# A nanobody against a Panacea domain protein, substitution by substitution

The nanobody covers a largely helical surface of an antitoxin SocA-like Panacea domain-containing protein from Eubacteriales. A hydrophobic patch lies between the helices, bordered by a short proline-containing loop and the acidic C-terminal tail. All structures and binding outcomes here come from a prediction model, and none has been measured experimentally.

Target sequence: MDIWTVADWFLKREAMDHSKLEGMVYLSYAWFYALHHQALFETPGFEALPTYIAEPRLFEKYKASGHKKLMFQGDVNVGKEMDAFLESVYRIYAPADGEALSSYLRQSAPYQKARARQGDFRIALKDMQAYYERQVQSDD

Starting nanobody: QVQLVESGGGLVQPGGRLRLSCAASGFNFKRKVLQWYRQSPGTERELVAAIRNFYKRADYGDSVKGRFTISRDNAKTTVYLEMNSLKPEDTATYYCSAATVVSDYWGRGTQVTVSS

Structure prediction before any mutation:
């Protein structure tokens, strides 16, 4: 699936600011890999910015919008299994606004490790994968 | 083993109040979204209230806003529902739920009956 379909899936359900959208896309990718050991979309480049996690393609597309809420009104068809997965992510996280979601994500090890590295704030995919796989394994 | 045990239900008159408790064990309580649902015979289960591990504001169903309050006590691994100004239409079995993206645990329910 491509990153734009994931983003539009959330924007069809709720108008949200850029930081919330970024957080929802990041969590979708992280949980999908933890559950299925498959990439939700290709070539993720998540970065630990000072206040939130951002993906460069999403950041570039929406940076001109500032703090305005983003929307999508077209059709998004991902199939029943993918729809059920994204619904589970949405149900858990969507009631938090962008600041609350970003604050939560800043407390996670992948973000903190990326912030600690000098000169490169990319979230290491291995750190993300280990963190969320542990969440799956320790859920019970 | 996972357990969610609701208590505090019963028969109450209209305008009355009740406090439901849900004692939890066997899972990482602090990581779960805690929820109350209710169901009357012949209806679908509906969300009453939810409180999250990372966000302080609670969510409420439209029909209970202003009358019900959800809270959680992480030290006691217990979630509560304070119910005020009860109406006959609040009559239902009330279920406690604990959920993440990967799990959805349910209690057996406690009956609340609001009747003259």
């Amino acid at each position: 699936m491509d990153i734009w379909t994931v983003a539009d899936w959330f924007l069809k359900r709720e108008a949200m600011d850029h930081s919330k959208l970024e957080g929802m896309v990041y969590l979708s990718y992280a949980w999908f890999y933890a559950l299925h050991h498959q990439a939700l979309f290709e070539t993720p480049g998540f970065e630990a910015l000072p206040t939130y996690i951002a993906e460069p393609r999403l950041f570039e597309k929406y940076k001109a919008s500032g703090h305005k809420k983003l929307m999508f009104q077209g059709d998004v068809n991902v199939g029943k299994e993918m729809d059920a997965f994204l619904e589970s992510v949405y149900r858990i996280y969507a009631p938090a606004d962008g600041e609350a979601l970003s604050s939560y994500l800043r407390q996670s090890a992948p973000y903190q490790k990326a912030r600690a590295r000098q000169g490169d704030f990319r979230i290491a995919l291995k750190d993300m994968q280990a963190y969320y796989e542990r969440q799956v394994q320790s859920d019970d | 083993q996972v357990q969610l045990v609701e208590s505090g239900g019963g028969l109450v008159q209209p305008g009355g109040r009740l406090r439901l408790s849900c004692a939890a064990s066997g899972f990482n309580f602090k990581r779960k979204v805690l929820q109350w649902y209710r169901q009357s015979p012949g209806t679908e289960r509906e969300l009453v209230a939810a409180i999250r591990n990372f966000y302080k504001r609670a969510d409420y169903g439209d029909s209970v806003k202003g009358r019900f309050t959800i809270s959680r006590d992480n030290a006691k691994t217990t979630v509560y529902l304070e119910m005020n100004s009860l109406k006959p239409e609040d009559t239902a079995t009330y279920y406690c739920s604990a959920a993440t993206v990967v799990s959805d645990y349910w209690g057996r329910g406690t009956q609340v009956t609001v009747s003259s």

Numbering runs sequentially along each chain, with no antibody scheme. At the start, CDR3 places Val101 and Val102 on the hydrophobic patch around target Trp31. CDR2 surrounds the target's Pro95 loop with Arg52, Phe54 and Tyr55, while Arg31 and Lys32 of CDR1 hold the tail. Each variant is built on the running best, initially this design, and its substitutions are kept only if it ranks better.

## Y105K

Y105K is predicted to be neutral. The CDR3 tyrosine only grazes target Asp139, and lysine finds no lasting partner despite the nearby negative charge, so there is apparently little to lose or gain.

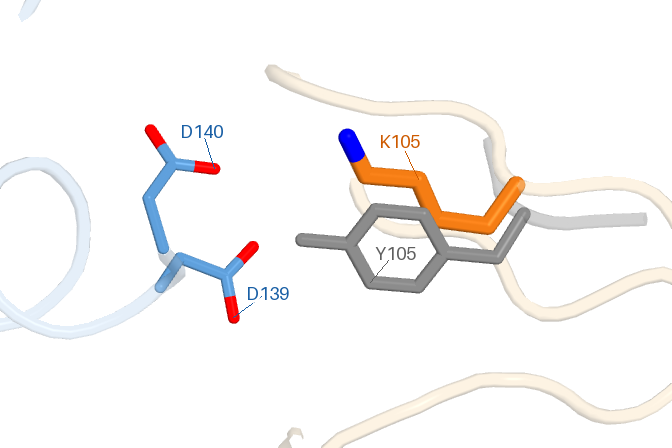
Y105K beside target Asp139 and Asp140, with the old side chain gray, the new one orange and the target's residues blue. In every panel, a dashed line is a polar contact in that particular model; only those that persist from model to model count as bonds in the text.

## F54I/R57F/V101Y

F54I/R57F/V101Y ranks far worse. Beforehand, Phe54 lies against target Tyr93, Ala96 and Tyr104, Arg57 brushes target Pro95, and Val101 sits on target Trp31, Val89 and Ile92. The variant cannot be placed with confidence. Two hydrophobic contact sites change together, so this result alone cannot apportion the damage.

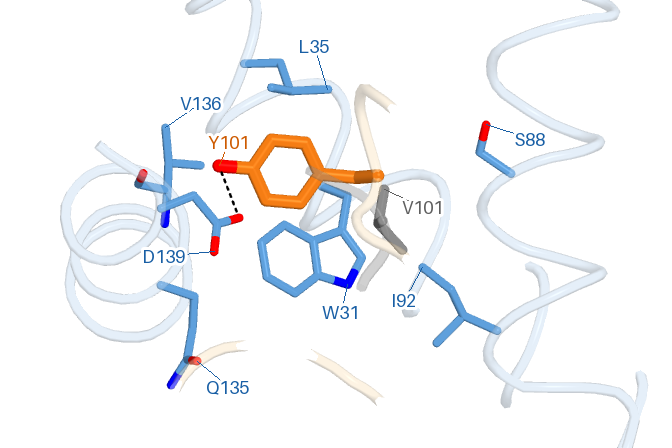
V101Y among target residues including Trp31, Leu35 and Ile92.

## R31L/V33A

R31L/V33A comes out behind in the prediction. In CDR1, leucine cannot reproduce the arginine's hydrogen bond to target Ser138, and alanine offers target Ile92 less surface than valine. Either could matter, but there is no reliable pose to inspect.

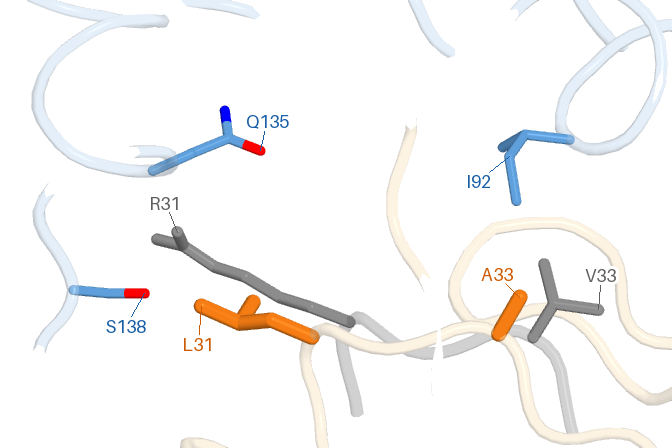
R31L/V33A with target Ile92, Gln135 and Ser138.

## K32N/A99F

K32N/A99F leaves the ranking about where it was. Asparagine gives up the salt bridge to target Asp139, while phenylalanine in CDR3 rests on target Arg91 and Ile92, which alanine scarcely reaches. A gain in packing may offset a polar loss.

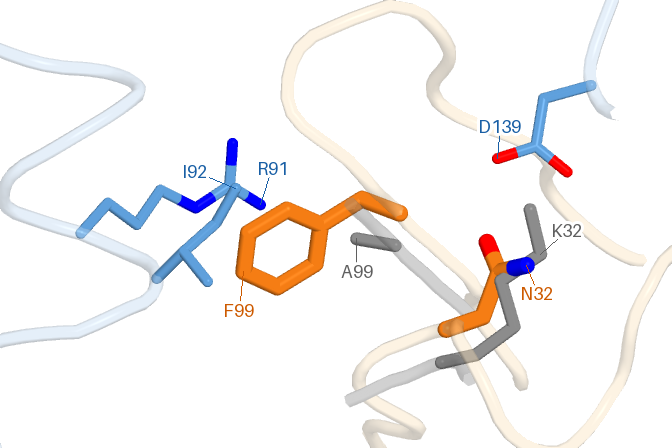
K32N/A99F with target Arg91, Ile92 and Asp139.

## F54D/A99Y/Y105K

F54D/A99Y/Y105K is predicted to be harmful. Its binding mode is uncertain. Since Y105K alone is neutral and an aromatic at 99 is tolerated alongside K32N, suspicion falls on F54D, which puts a charge where a ring met target Tyr93 and Tyr104. That remains an inference.

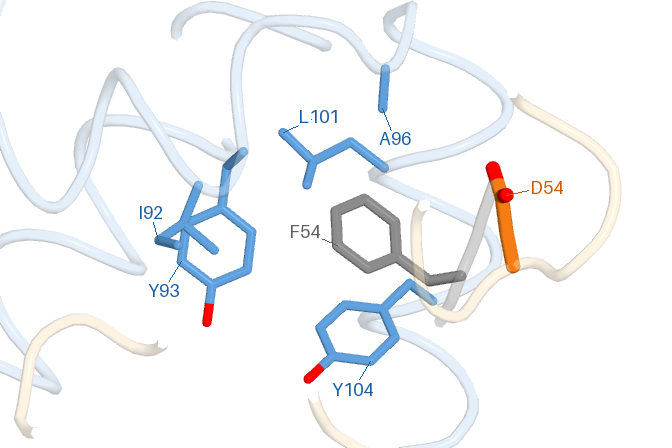
F54D, laid onto the earlier design's pose, near target Tyr93, Ala96 and Tyr104.

## K32N/D59W

With K32N/D59W, the design ranks worse. The lysine that pairs with target Asp139 goes, and a bulky indole replaces a CDR2 aspartate at the edge of target Pro95. No convincing pose emerges; the tryptophan may fit poorly, or the missing salt bridge may matter more without Phe99.

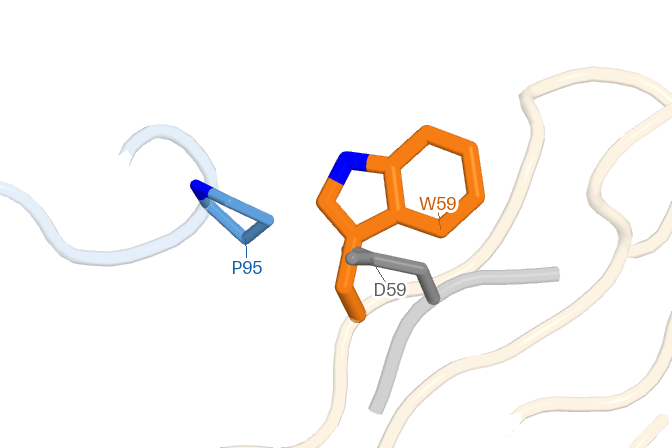
D59W next to target Pro95.

## V101Y

V101Y alone is expected to reduce affinity sharply. Valine nestles against target Trp31, Val89 and Ile92, whereas the tyrosine variant has no dependable placement. A rigid, hydroxyl-tipped ring probably suits this patch badly, and could suffice to explain the result for F54I/R57F/V101Y.

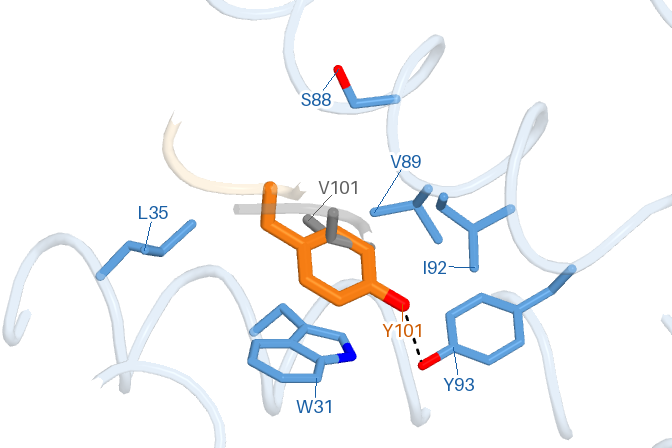
V101Y with target residues including Trp31, Val89 and Ile92.

## A99G

A99G is predicted to be deleterious. Alanine makes only glancing contact with target Arg91 and Ile92, and the variant's pose is unresolved, so contacts explain little. Glycine may loosen the base of CDR3.

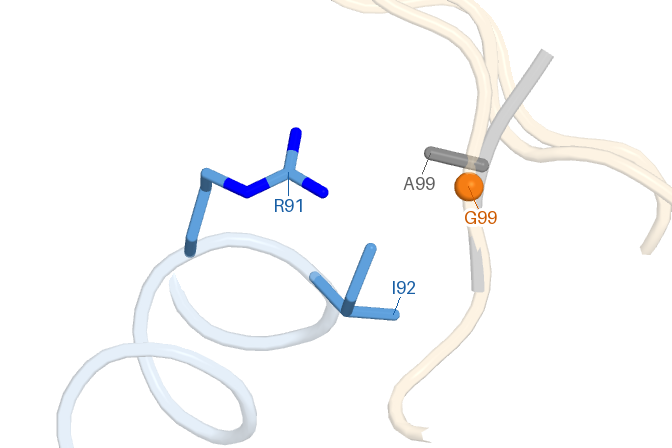
A99G beside target Arg91 and Ile92.

## Y55D/Y105R

Y55D/Y105R falls behind the running best in the prediction. Tyr55 covers target Pro95, Ala96 and Ala100, a nonpolar surface ill suited to aspartate. As position 105 tolerates lysine, losing the CDR2 ring is the likelier cause, though the new contacts cannot be established.

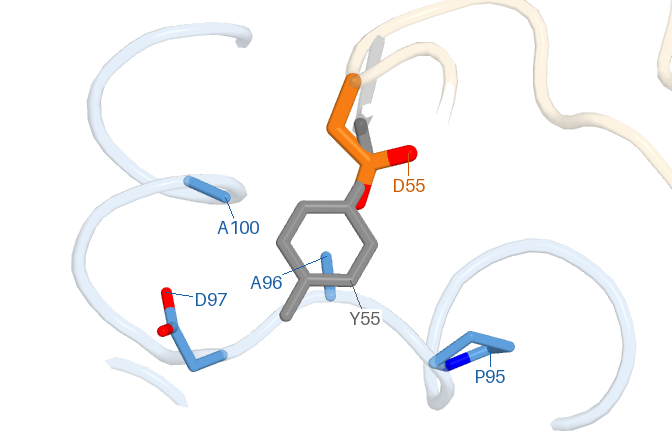
Y55D with target Pro95, Ala96, Asp97 and Ala100.

## F27W

F27W is predicted to be harmless, with no advantage. Unlike phenylalanine, this CDR1 tryptophan lies along target Ser138, Asp139 and Asp140 and hydrogen-bonds to the Ser138 backbone. However, binder Arg31 loses its bond to that serine and binder Val102 leaves target Asp139, suggesting an even trade.

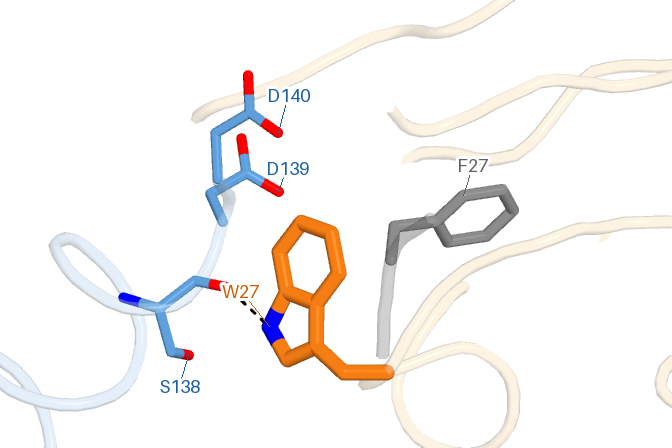
F27W, with the old binder laid onto the new pose, beside target Ser138, Asp139 and Asp140.

## V101M/D104E

V101M/D104E ranks far better and becomes the running best. Methionine keeps valine's contacts with target Trp31, Val89 and Ile92 and adds Phe85, Ser88 and Tyr93. Its flexible, unbranched chain plausibly threads into space that tyrosine cannot use.

Also in CDR3, Glu104 forms a salt bridge with target Arg91, where the shorter aspartate had no stable contact. Binder Asn28 and Lys32 engage target Asp140 as well. Both substitutions look useful, but their contributions cannot be separated.

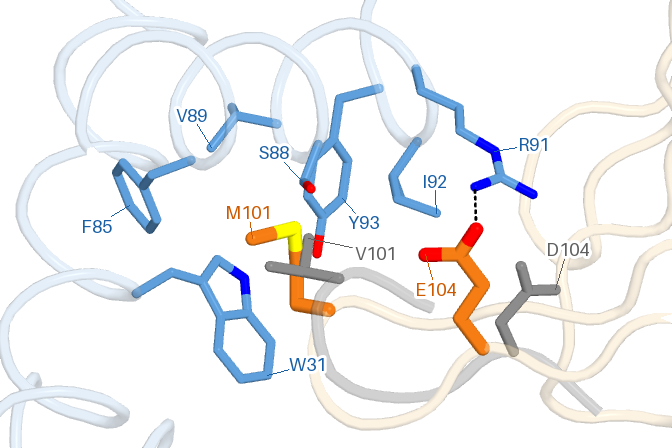
V101M/D104E with target residues including Trp31, Phe85, Val89, Arg91 and Ile92.

## F27Y/N28P/K32S

F27Y/N28P/K32S is predicted to be strongly deleterious. Proline, which lacks an amide hydrogen, loses Asn28's backbone hydrogen bond to target Asp140. Serine loses the salt bridges to target Asp139 and Asp140, and Tyr27 supplies no replacement. CDR1 largely releases the tail, a likely reason for the drop, and binder Gln35 and Tyr37 also lose hold of target Arg91.

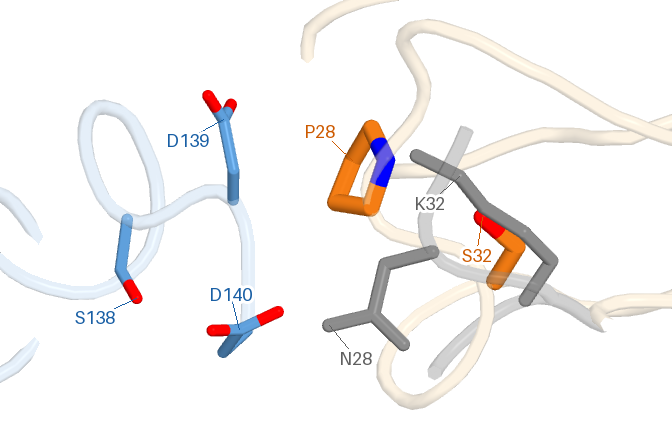
N28P/K32S beside target Ser138, Asp139 and Asp140.

## R31N/F54W/A99L

R31N/F54W/A99L comes out ahead in the prediction, and all three substitutions carry forward. Tryptophan spans target Tyr93, Ala96 and Tyr104, where phenylalanine in the preceding design meets just the tyrosines. Leucine settles against target Arg91 and Ile92, which alanine only skims. Asn31 gives up arginine's hydrogen bonds to target Ser138, although binder Asn28 now bonds to that residue's backbone. Fuller hydrophobic packing may outweigh the losses.

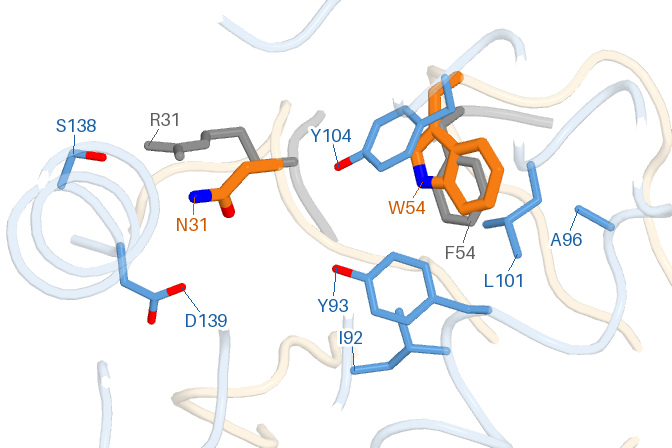
R31N/F54W with target residues including Tyr93, Ala96, Tyr104 and Ser138.

## N28D/T100V

A large reduction in affinity is expected from N28D/T100V. Asn28 hydrogen-bonds to the backbone of target Ser138 and Asp139, and Thr100 in CDR3 bonds to the same aspartate. Neither replacement keeps a steady contact, and the pose shifts. Aspartate is probably repelled by the acidic tail, while valine mimics threonine's shape without its hydroxyl.

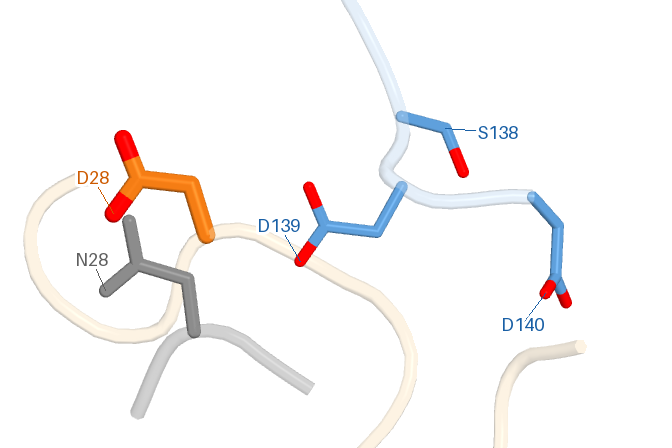
N28D near target Ser138, Asp139 and Asp140.

## N31Y/D59Y/L99E

N31Y/D59Y/L99E ranks far worse. Tyr31 gains contact with target Gln135, but Tyr59 loses the aspartate's packing against target Pro95. Glu99 retains leucine's neighbours and forms a salt bridge with target Arg91, while binder Glu104 loses its own. The glutamates may compete for the arginine, and a charge beside target Ile92 may be costly.

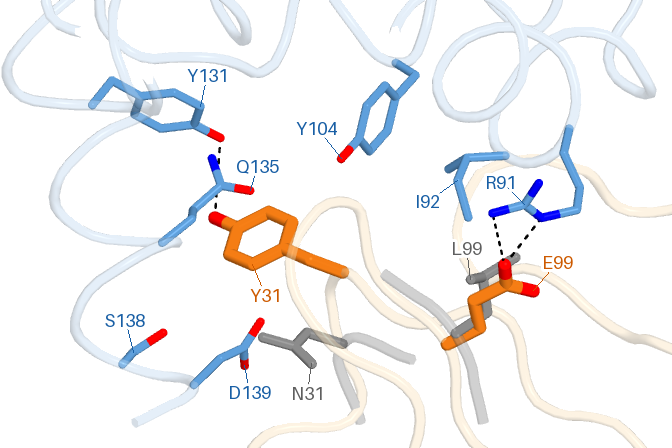
N31Y/L99E with target residues including Arg91, Ile92 and Gln135.

## R52S/Y55N/S103F

The prediction puts R52S/Y55N/S103F far behind. Serine loses Arg52's hydrogen bonds to the backbone of target Arg91 and Ile92, and its contact with Pro95. Asn55 hardly reaches target Ala96 and Ala100, which tyrosine covered. Phe103 leans on the tail but cannot make serine's hydrogen bond to target Asp139. Any of these losses could contribute.

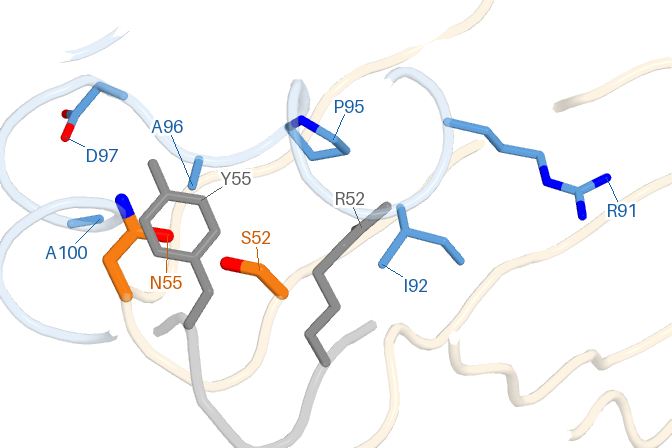
R52S/Y55N with target residues including Arg91, Ile92, Pro95, Ala96 and Ala100.

## W54F/D59Y

W54F/D59Y is predicted to be very harmful. The smaller ring still meets target Tyr93, Ala96 and Tyr104, and Tyr59 has only a marginal hold on target Pro95. These local changes hardly explain so large a drop, although binder Lys32 also loses its salt bridge, and Ser103 its hydrogen bond, to target Asp139. D59Y recurs in a poor variant, but is never isolated.

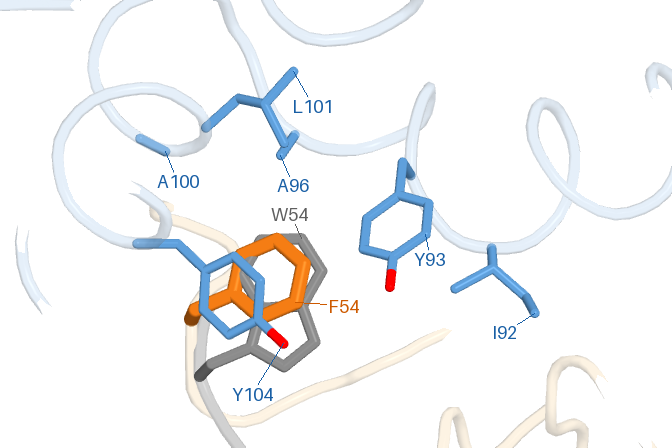
W54F among target residues including Tyr93, Ala96 and Tyr104.

## T100S

T100S is predicted to be beneficial and is kept. Serine preserves threonine's hydrogen bond to target Asp139, while binder Val33 regains target Ile92 and framework Tyr37 bonds to target Arg91. Removing a methyl group may let the nanobody seat more comfortably.

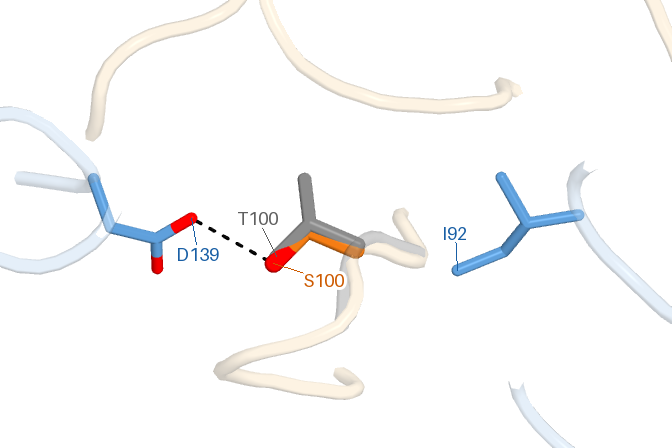
T100S with target Ile92 and Asp139.

## R31N/F54W/A99L/T100S/V101M/D104E together

The overall best carries these six substitutions. It ranks far better than the start, with a confidently predicted interface.

Final nanobody: QVQLVESGGGLVQPGGRLRLSCAASGFNFKNKVLQWYRQSPGTERELVAAIRNWYKRADYGDSVKGRFTISRDNAKTTVYLEMNSLKPEDTATYYCSALSMVSEYWGRGTQVTVSS

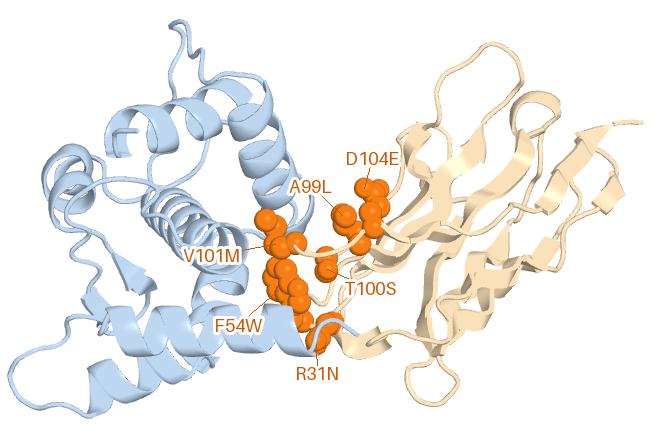
The whole final complex, with the target pale blue, the binder pale orange and side chains that differ from the start as orange spheres.

## What this target wants from a binder

On the hydrophobic patch, the predictions favor a long, flexible nonpolar side chain at binder position 101, as in methionine, with Leu99 and Val33 against target Ile92. Beside them, binder Glu104 and Tyr37 provide polar partners for target Arg91.

Around the target's Pro95 loop, the favored design has Arg52 bonding to the backbone and aromatic rings at 54 and 55. The acidic tail calls for hydrogen-bond donors and positive charge, supplied by binder Asn28, Lys32, Ser100 and Ser103. Of the retained substitutions, only T100S is shown to help the prediction on its own.

The predictions disfavor tyrosine at binder position 101 and glycine at 99. Less directly, combined substitutions argue against acidic residues at 28, 54, 55 or 99, large aromatics at 59, shortening Arg52, and stripping the polar groups that hold the tail.